The target was a hemerythrin-like domain-containing protein from Alphaproteobacteria.

Target sequence: MRLSEILHGEHQRTLAVLDELDGWRNKAQPSDINEIAPLLKDVVEVTQSDITDHYAFEEEHLFPILRMNGADFMANMLAGEHQIIRPLAQELKSISQDALENGFSTESWEKFQSLSFEFIGHETFHIQKEEMGLINAINSLFTPETEAPLIELYKKSA

Starting nanobody, numbered sequentially along the chain: EVQLVESGGGLVQPGGSLRLSCAASGFTISSGDSIGWVRRAPGKGEELVAYIMTNDGSTDYADSVKGRFTISADISKNTAYLQMNSLRVEDTAVYYCAKVTERDGRLTIHWGQGTLVTVSS

Backbone model:
């Protein structure tokens, strides 16, 4: 499996979670946390693995290679978006974890909805830019042989 | 069949202008799409040059083309454009249009066949 296919799969998983999350934008606070708990668990997993770990891997192992090969704009744009999105993801993860243990208050539900709306907007278009630029660049810059060590590093960091 | 068709490439002198078009057929450009231009110069990797998000019209550009290139989309004509002004020899490349669509949590990307831009005296 190519590195581009692994990253694309993570993008698809994240978008599926964002789509389900968006379905709660106009809904009242759940009276029973079990109505939303599976989604909250998915949000916690995605904000850790497919956002935080995914971004760190790109920043450490992919963006320097892009910069060395004349794709500085793409690397710098994506890294700048990581700086905006990572704190949103971390806060959304924290609220979701707390809700799984303690449920939502009126205040925490409103915050969850607000953060979700902002996060969905930023992350959706960030993923589209990675698909258009980064995924394509990876396929042109790497061979299966040069990818193998990076894939193993990525699997271990998950 | 779903296609993106680029046009508007050609030979131009340094300092000249070209307008590339990317016409969609078999599907519509709609809110939620991103459209971009990727170029491949001789002996170099691929570079994302410009993109536009169709939901709010926001854009961004590679530093090498900022102030010279403008991306736009005309939803009513199902077409995206790249206006290239003040062209330089280093802008010589094959330019590809790409469209990324998100529907129900799934991504699809479409590529055009490419159009050659040559900037030479």
């Amino acid at each position: 499996m190519r590195l581009s296919e692994i990253l694309h799969g993570e993008h698809q998983r994240t978008l599926a979670v964002l789509d389900e999350l968006d379905g709660w934008r106009n809904k009242a606070q759940p009276s029973d946390i079990n109505e939303i708990a599976p989604l909250l668990k998915d949000v916690v997993e995605v904000t850790q693995s497919d956002i935080t770990d995914h971004y760190a891997f790109e920043e450490e192992h992919l963006f320097p290679i892009l910069r060395m090969n004349g794709a500085d704009f793409m690397a710098n744009m994506l890294a700048g978006e990581h700086q905006i999105i990572r704190p949103l993801a971390q806060e959304l993860k924290s609220i979701s974890q707390d809700a799984l243990e303690n449920g939502f208050s009126t205040e925490s539900w409103e915050k969850f909805q607000s953060l979700s709306f902002e996060f969905i907007g930023h992350e959706t278009f960030h993923i589209q830019k990675e698909e258009m630029g980064l995924i394509n660049a990876i396929n042109s810059l790497f061979t299966p042989e040069t990818e193998a060590p990076l894939i193993e590093l990525y699997k271990k960091s998950a | 069949e779903v296609q993106l068709v680029e046009s508007g490439g050609g030979l131009v002198q340094p300092g000249g202008s070209l307008r590339l078009s990317c016409a969609a057929s078999g599907f519509t450009i709609s809110s939620g799409d991103s459209i971009g231009w990727v170029r491949r110069a001789p002996g170099k990797g691929e570079e994302l040059v410009a993109y536009i998000m169709t939901n709010d019209g926001s854009t961004d550009y590679a530093d090498s083309v900022k102030g010279r290139f403008t991306i736009s989309a005309d939803i009513s004509k199902n077409t995206a454009y790249l206006q290239m002004n003040s062209l330089r020899v280093e802008d010589t490349a094959v330019y590809y249009c790409a469209k990324v669509t998100e529907r129900d949590g799934r991504l699809t990307i479409h590529w055009g066949q490419g159009t050659l831009v040559t900037v030479s005296s």

Every structure and every effect on binding described here was predicted by computer, and none was measured.

The first mutant changed the binder's Ser34 to Tyr in CDR1 and Ile109 to Phe in CDR3. The starting design had no reliable placement on the target, so neither old residue had known partners. In our computational screen, the pair was predicted to weaken binding. The mutant could not be placed either, leaving no contacts to explain the result.

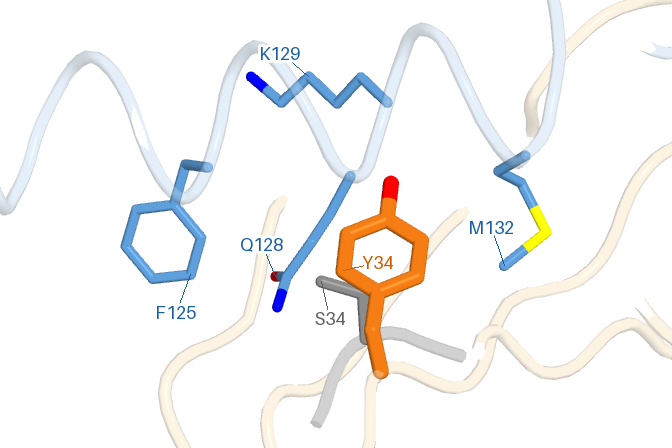
Ser34 to Tyr, with the old side chain in gray, the new one in orange, and target Phe125, Gln128, Lys129 and Met132 in blue. These views use one predicted model apiece and draw its polar contacts as dashes; the text counts only contacts that most of the models share.

Next came Asp33 to Pro in CDR1, again on the starting design. Honestly, this mutant looked like a step backward in the predictions. Proline restricts a loop's backbone, but without a dependable pose the cause remained unknown.

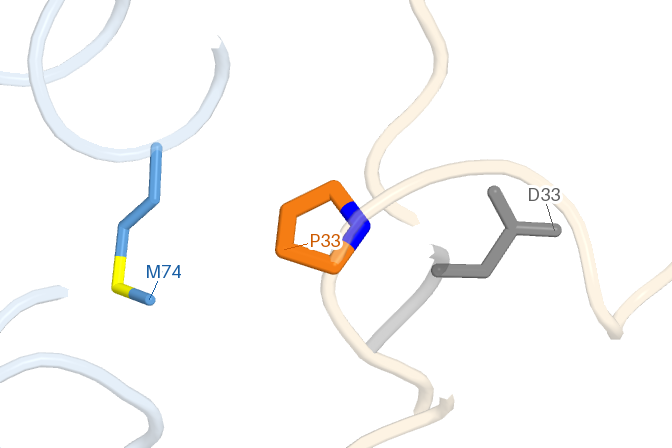
Asp33 to Pro near target Met74, with the old binder laid onto the mutant's pose.

Asp33 to Leu was then combined with Asn55 to Tyr in CDR2. Scoring these substitutions suggested poorer predicted binding. Both made the loops more hydrophobic, yet the binder's position stayed uncertain, and the starting design remained the running best.

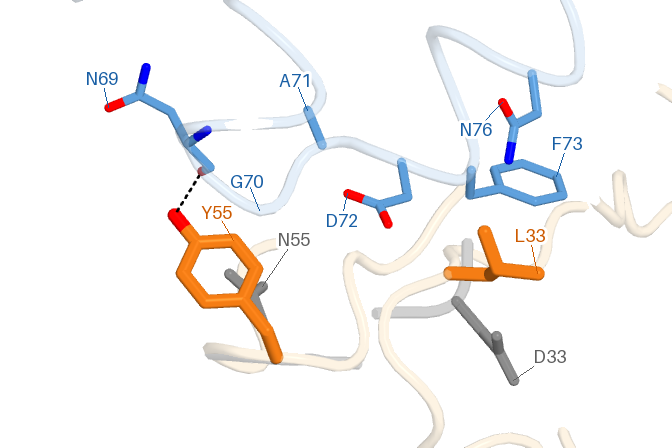
Asn55 to Tyr and Asp33 to Leu near target Asn69 through Phe73 and Asn76, with the old binder laid onto the mutant's pose.

Two CDR3 residues, still without assignable contacts, were changed together: Asp104 to Arg and Ile109 to Val. With the running best as reference, predicted affinity increased, and both were carried forward. The binder now had a defined pose, in which Val109 rested against target Glu131 and Arg104 grazed target Asp19. Removing a negative charge near that aspartate may have helped, as may the smaller side chain at 109, but their effects could not be separated.

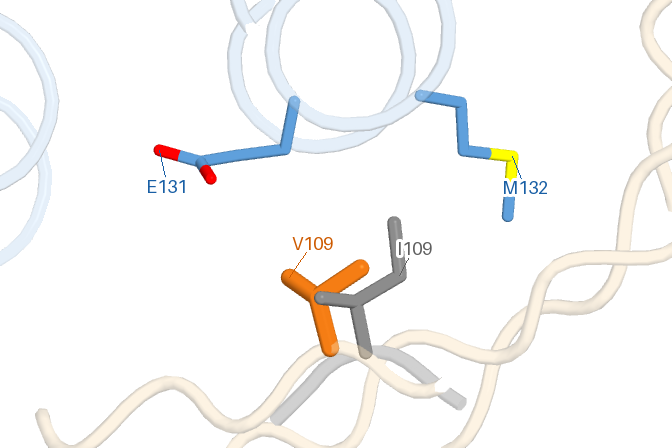
Ile109 to Val beside target Glu131 and Met132.

The next mutant carried Leu107 to Lys and Val109 to Leu in CDR3. Leu107 had nestled among target His8, Leu15, Ile127 and Glu131, its backbone hydrogen-bonded to target Gln12, while Val109 had met Glu131. The pair greatly weakened predicted binding. No trustworthy pose survived. A charge in leucine's partly hydrophobic niche was a plausible cause, although the larger residue at 109 could have contributed.

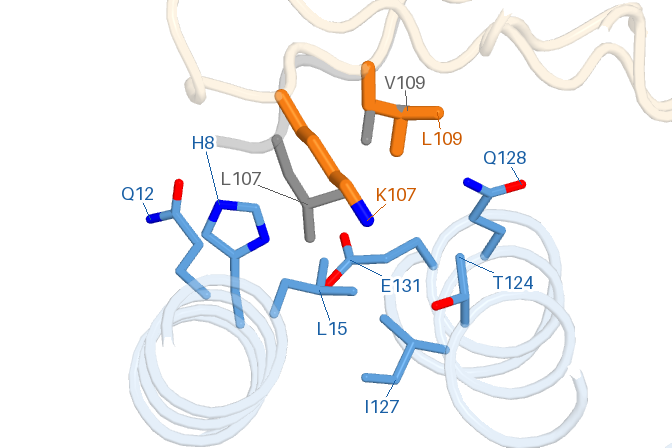
Leu107 to Lys and Val109 to Leu, laid onto the earlier design's pose, near target His8, Gln12, Leu15, Ile127 and Glu131.

In the same loop, Gly105 to Lys was paired with Arg106 to Tyr. Gly105 had skimmed target Gln12, Leu15, Ala16 and Asp19, and Arg106 had just reached Gln12. Relative to the running best, computed binding deteriorated. The pose became uncertain, perhaps because lysine needed more room than the target helix allowed, though neither substitution was tested alone.

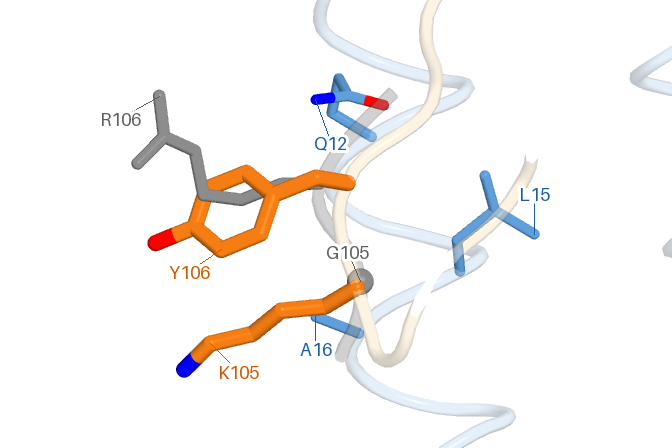
Gly105 to Lys and Arg106 to Tyr near target Gln12, Leu15 and Ala16.

Glu102 to Val altered a CDR3 residue that had leaned on target Leu15. In our screen, it was predicted to strengthen binding, and it joined the running best. Valine kept Leu15 and added target Gln128, while the binder's Gly105 gained a backbone hydrogen bond to target Gln12. A compact nonpolar side chain probably suited the neighboring leucine better than a carboxylate did, letting the loop settle.

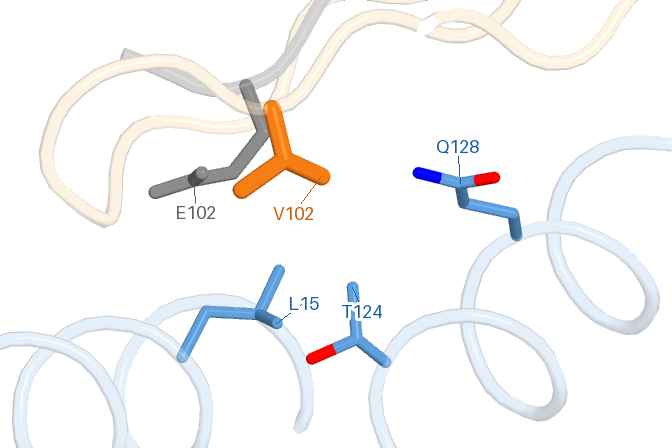
Glu102 to Val among target Leu15, Thr124 and Gln128.

Tyr51 to Trp in CDR2 came with Gly105 to Ser. Tyr51 had lain against target Lys129 and hydrogen-bonded to it, and Gly105 had bonded to target Gln12. Frankly, the predictions made this mutant look like a large step backward. Trp51 touched target Phe125 and Lys129, and Ser105 touched target Ala16, but both hydrogen bonds were gone. The added packing apparently did not repay those losses.

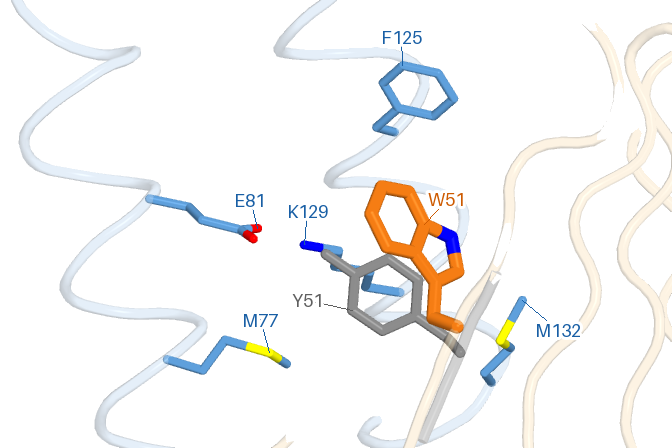
Tyr51 to Trp near target Met77, Glu81, Phe125, Lys129 and Met132.

Leu107 to Phe was tried alone, replacing a residue that touched target His8, Leu15 and Glu131 and bonded through its backbone to Gln12. Scoring it suggested far poorer predicted binding. The binder could no longer be placed reliably. Hydrophobicity alone seemed insufficient here, and the rigid ring probably did not fit between the target's helices.

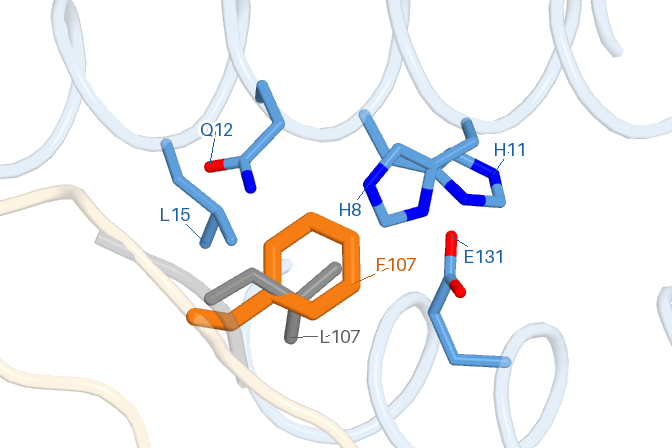
Leu107 to Phe near target His8, His11, Gln12, Leu15 and Glu131.

Another mutant combined Ile35 to Tyr in CDR1 with Val100 to Tyr in CDR3. Ile35 had brushed target Met132, and Val100 had sat against target Gln128 and Met132. Modelled affinity fell sharply from that of the running best. Tyr35 still only brushed Met132, whereas Tyr100 kept valine's partners, added target Glu131, and hydrogen-bonded to the backbones of Glu131 and Met132. Elsewhere, the binder's Ser34 stopped packing against Gln128, and its Glu46 and Gly105 lost hydrogen bonds to target Asn136 and Gln12, respectively. The extra bulk seemed to buy local contacts by shifting the wider interface.

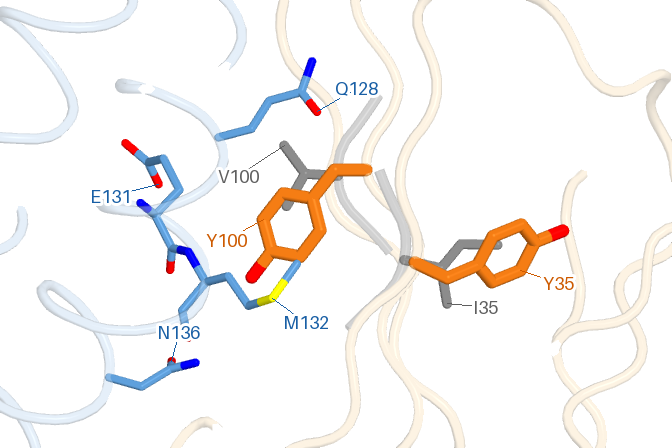
Val100 to Tyr and Ile35 to Tyr near target Gln128, Glu131, Met132 and Asn136.

Ser34 to Asp replaced a residue that both touched and hydrogen-bonded to target Gln128. The substitution weakened predicted binding. Aspartate kept the contact but lost the bond, possibly because its side chain, unlike serine's, has no hydrogen to donate. The binder's Gly105 also lost its bond to target Gln12, and Leu107 came away from target His8.

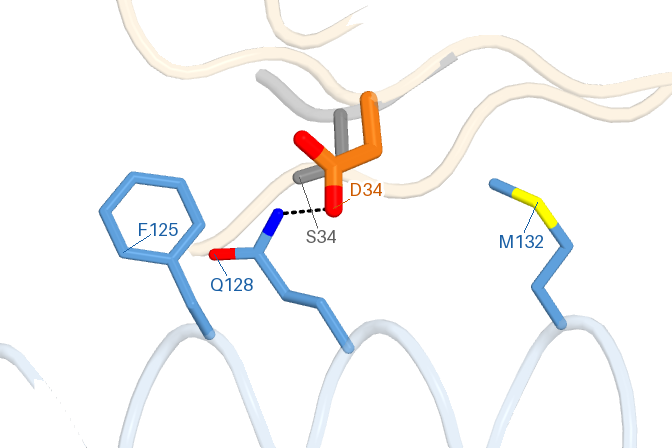
Ser34 to Asp beside target Phe125, Gln128 and Met132.

Val102 to Tyr enlarged the residue lying against target Leu15 and Gln128. Relative to the running best, modelled binding deteriorated. Tyrosine retained Leu15 and hydrogen-bonded to the backbone of target Ala16, but left Gln128. Target Gln12 gained packing from the binder's Leu107 and lost its bond with Gly105. Like glutamate, tyrosine may have been too long for this spot.

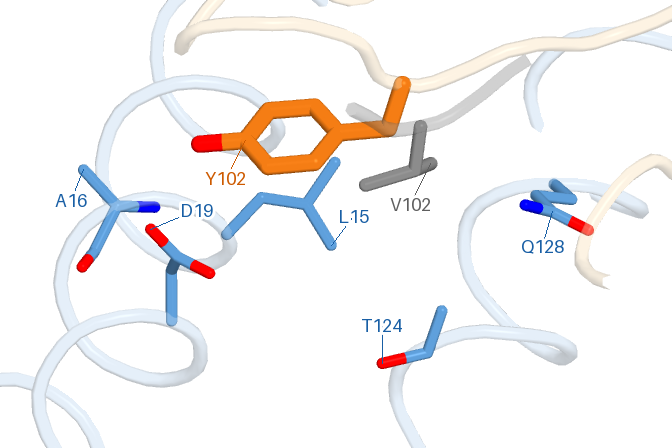
Val102 to Tyr near target Leu15, Ala16, Asp19, Thr124 and Gln128.

Met53 to Phe in CDR2 was paired with Arg104 to Gly. Met53 had rested on target Phe125, and Arg104 had grazed target Asp19. In our computational screen, the mutant was predicted to bind more weakly. Both new residues kept those partners, but the binder's Gly105 lost its bond to target Gln12 and Leu107 lost target His8, hinting at a shift in CDR3.

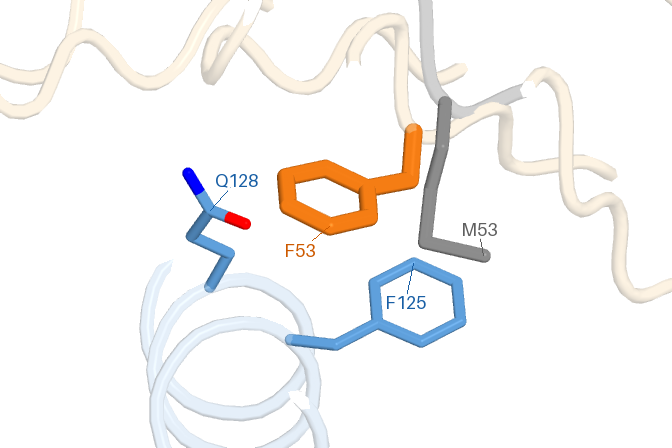
Met53 to Phe beside target Phe125 and Gln128.

Thr101 to Ser and Leu107 to Met were then made in CDR3. Thr101 had no consistent target partner, while Leu107 had touched target His8, Leu15 and Glu131 and bonded to Gln12. Honestly, this mutant looked like an improvement in the predictions, and it became the running best. Met107 kept the backbone bond and lay against target Leu15, Ile127 and Glu131. Ser101 lightly touched target Gln128, and the binder's Leu48 lost contact with target Met132. Flexible, uncharged methionine may have fitted the niche better, but the credit belonged to the pair.

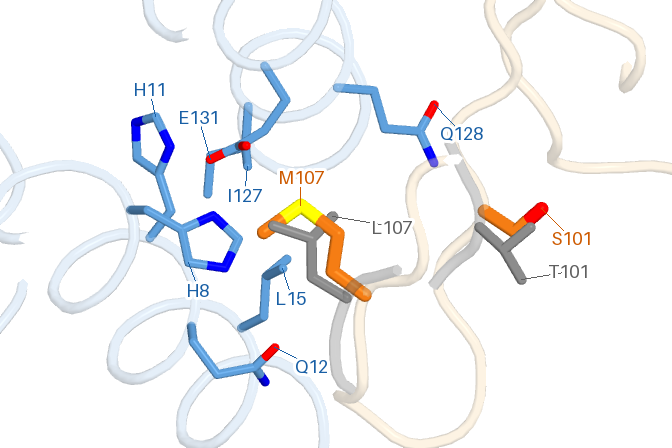
Leu107 to Met and Thr101 to Ser near target His8, Gln12, Leu15, Ile127, Gln128 and Glu131.

Met53 to Phe and Arg104 to Gly were repeated on this new background, where the old residues still met target Phe125 and, faintly, Asp19. Scoring again suggested poorer predicted binding. Those contacts persisted and the binder's Leu48 regained target Met132, so the contacts did not explain the decline.

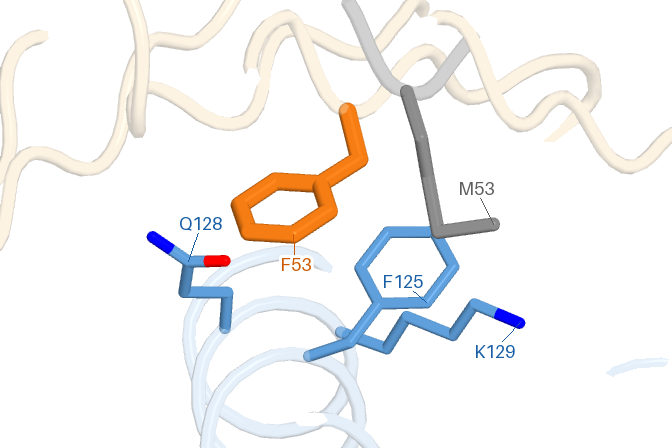
Met53 to Phe beside target Phe125, Gln128 and Lys129.

Gly105 to Ile added a side chain where the binder's backbone had bonded to target Gln12. With the running best as reference, predicted affinity dropped steeply. Isoleucine pressed against target Ala16 and Asp19, and both it and Met107 lacked the backbone bonds to Gln12. Target Met132 lost the binder's Ala98 and regained its Leu48. Glycine probably allowed a close approach that side chains obstructed, consistent with the lysine and serine mutants.

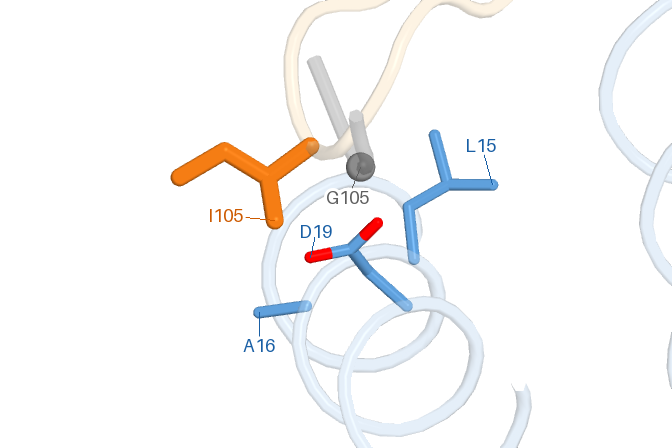
Gly105 to Ile near target Leu15, Ala16 and Asp19.

Ser101 to Val and Arg104 to Tyr replaced residues in glancing contact with target Gln128 and Asp19, respectively. The pair weakened computed binding. Val101 had no steady partner, and Tyr104 only skimmed Asp19. The binder's Asp60 gained a salt bridge to target Lys129 but approached the like-charged target Glu81, while Tyr51 lost target Met77 and Val102 lost target Thr124. That repulsion and lost packing may have outweighed the salt bridge.

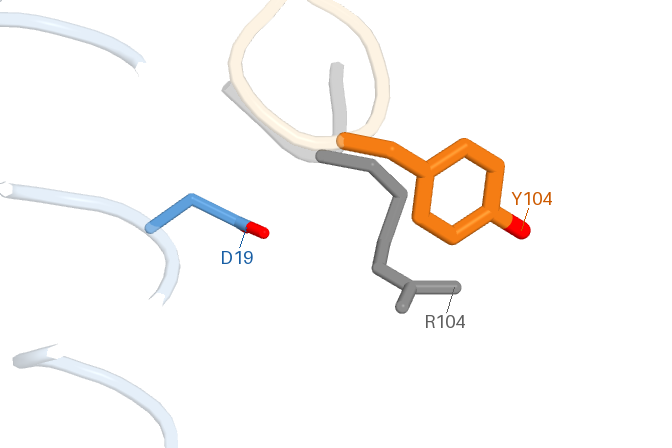
Arg104 to Tyr beside target Asp19.

The best design overall carried Thr101 to Ser, Glu102 to Val, Asp104 to Arg, Leu107 to Met and Ile109 to Val. It was predicted to bind far better than the start, with moderate confidence in its modelled interface.

Final sequence: EVQLVESGGGLVQPGGSLRLSCAASGFTISSGDSIGWVRRAPGKGEELVAYIMTNDGSTDYADSVKGRFTISADISKNTAYLQMNSLRVEDTAVYYCAKVSVRRGRMTVHWGQGTLVTVSS

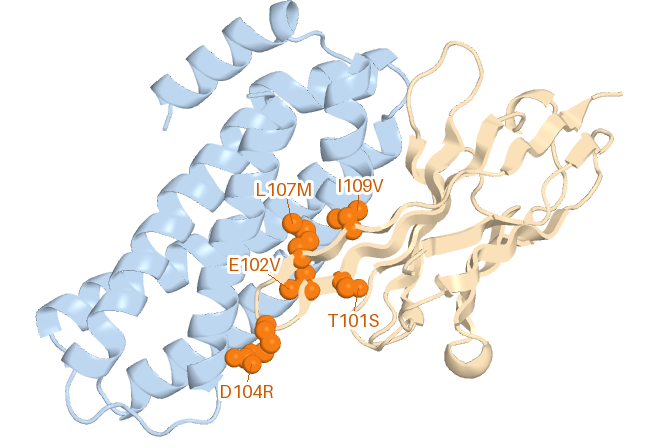
The whole final complex, with the target in pale blue, the binder in pale orange, and side chains that differ from the start as orange spheres.

The predictions favored a CDR3 that lay close against the target's helices. That meant compact valines at binder position 100, against target Gln128 and Met132, and at 102, against target Leu15, Thr124 and Gln128. It also meant glycine at 105 and a flexible, nonpolar residue at 107, both bonding through their backbones to target Gln12. Around this core, the binder's Gly32 and Ser34 hydrogen-bonded to target Gln128, Tyr51 to target Lys129, and Glu46 to target Asn136. Its Met53 and Asn55 covered target Phe125, and its Ala98 and Trp111 met target Met132. Ser101, Arg104, Met107 and Val109 were favored only as members of pairs.

The predictions disfavored aromatic rings at binder positions 102 and 107, a negative charge at 34 or 102, and bulk at 105. Paired substitutions also cautioned against tyrosine at 100, tryptophan at 51 and lysine at 107. Above all, they favored preserving the existing hydrogen bonds, especially those to target Gln12, over gaining contacts with larger side chains.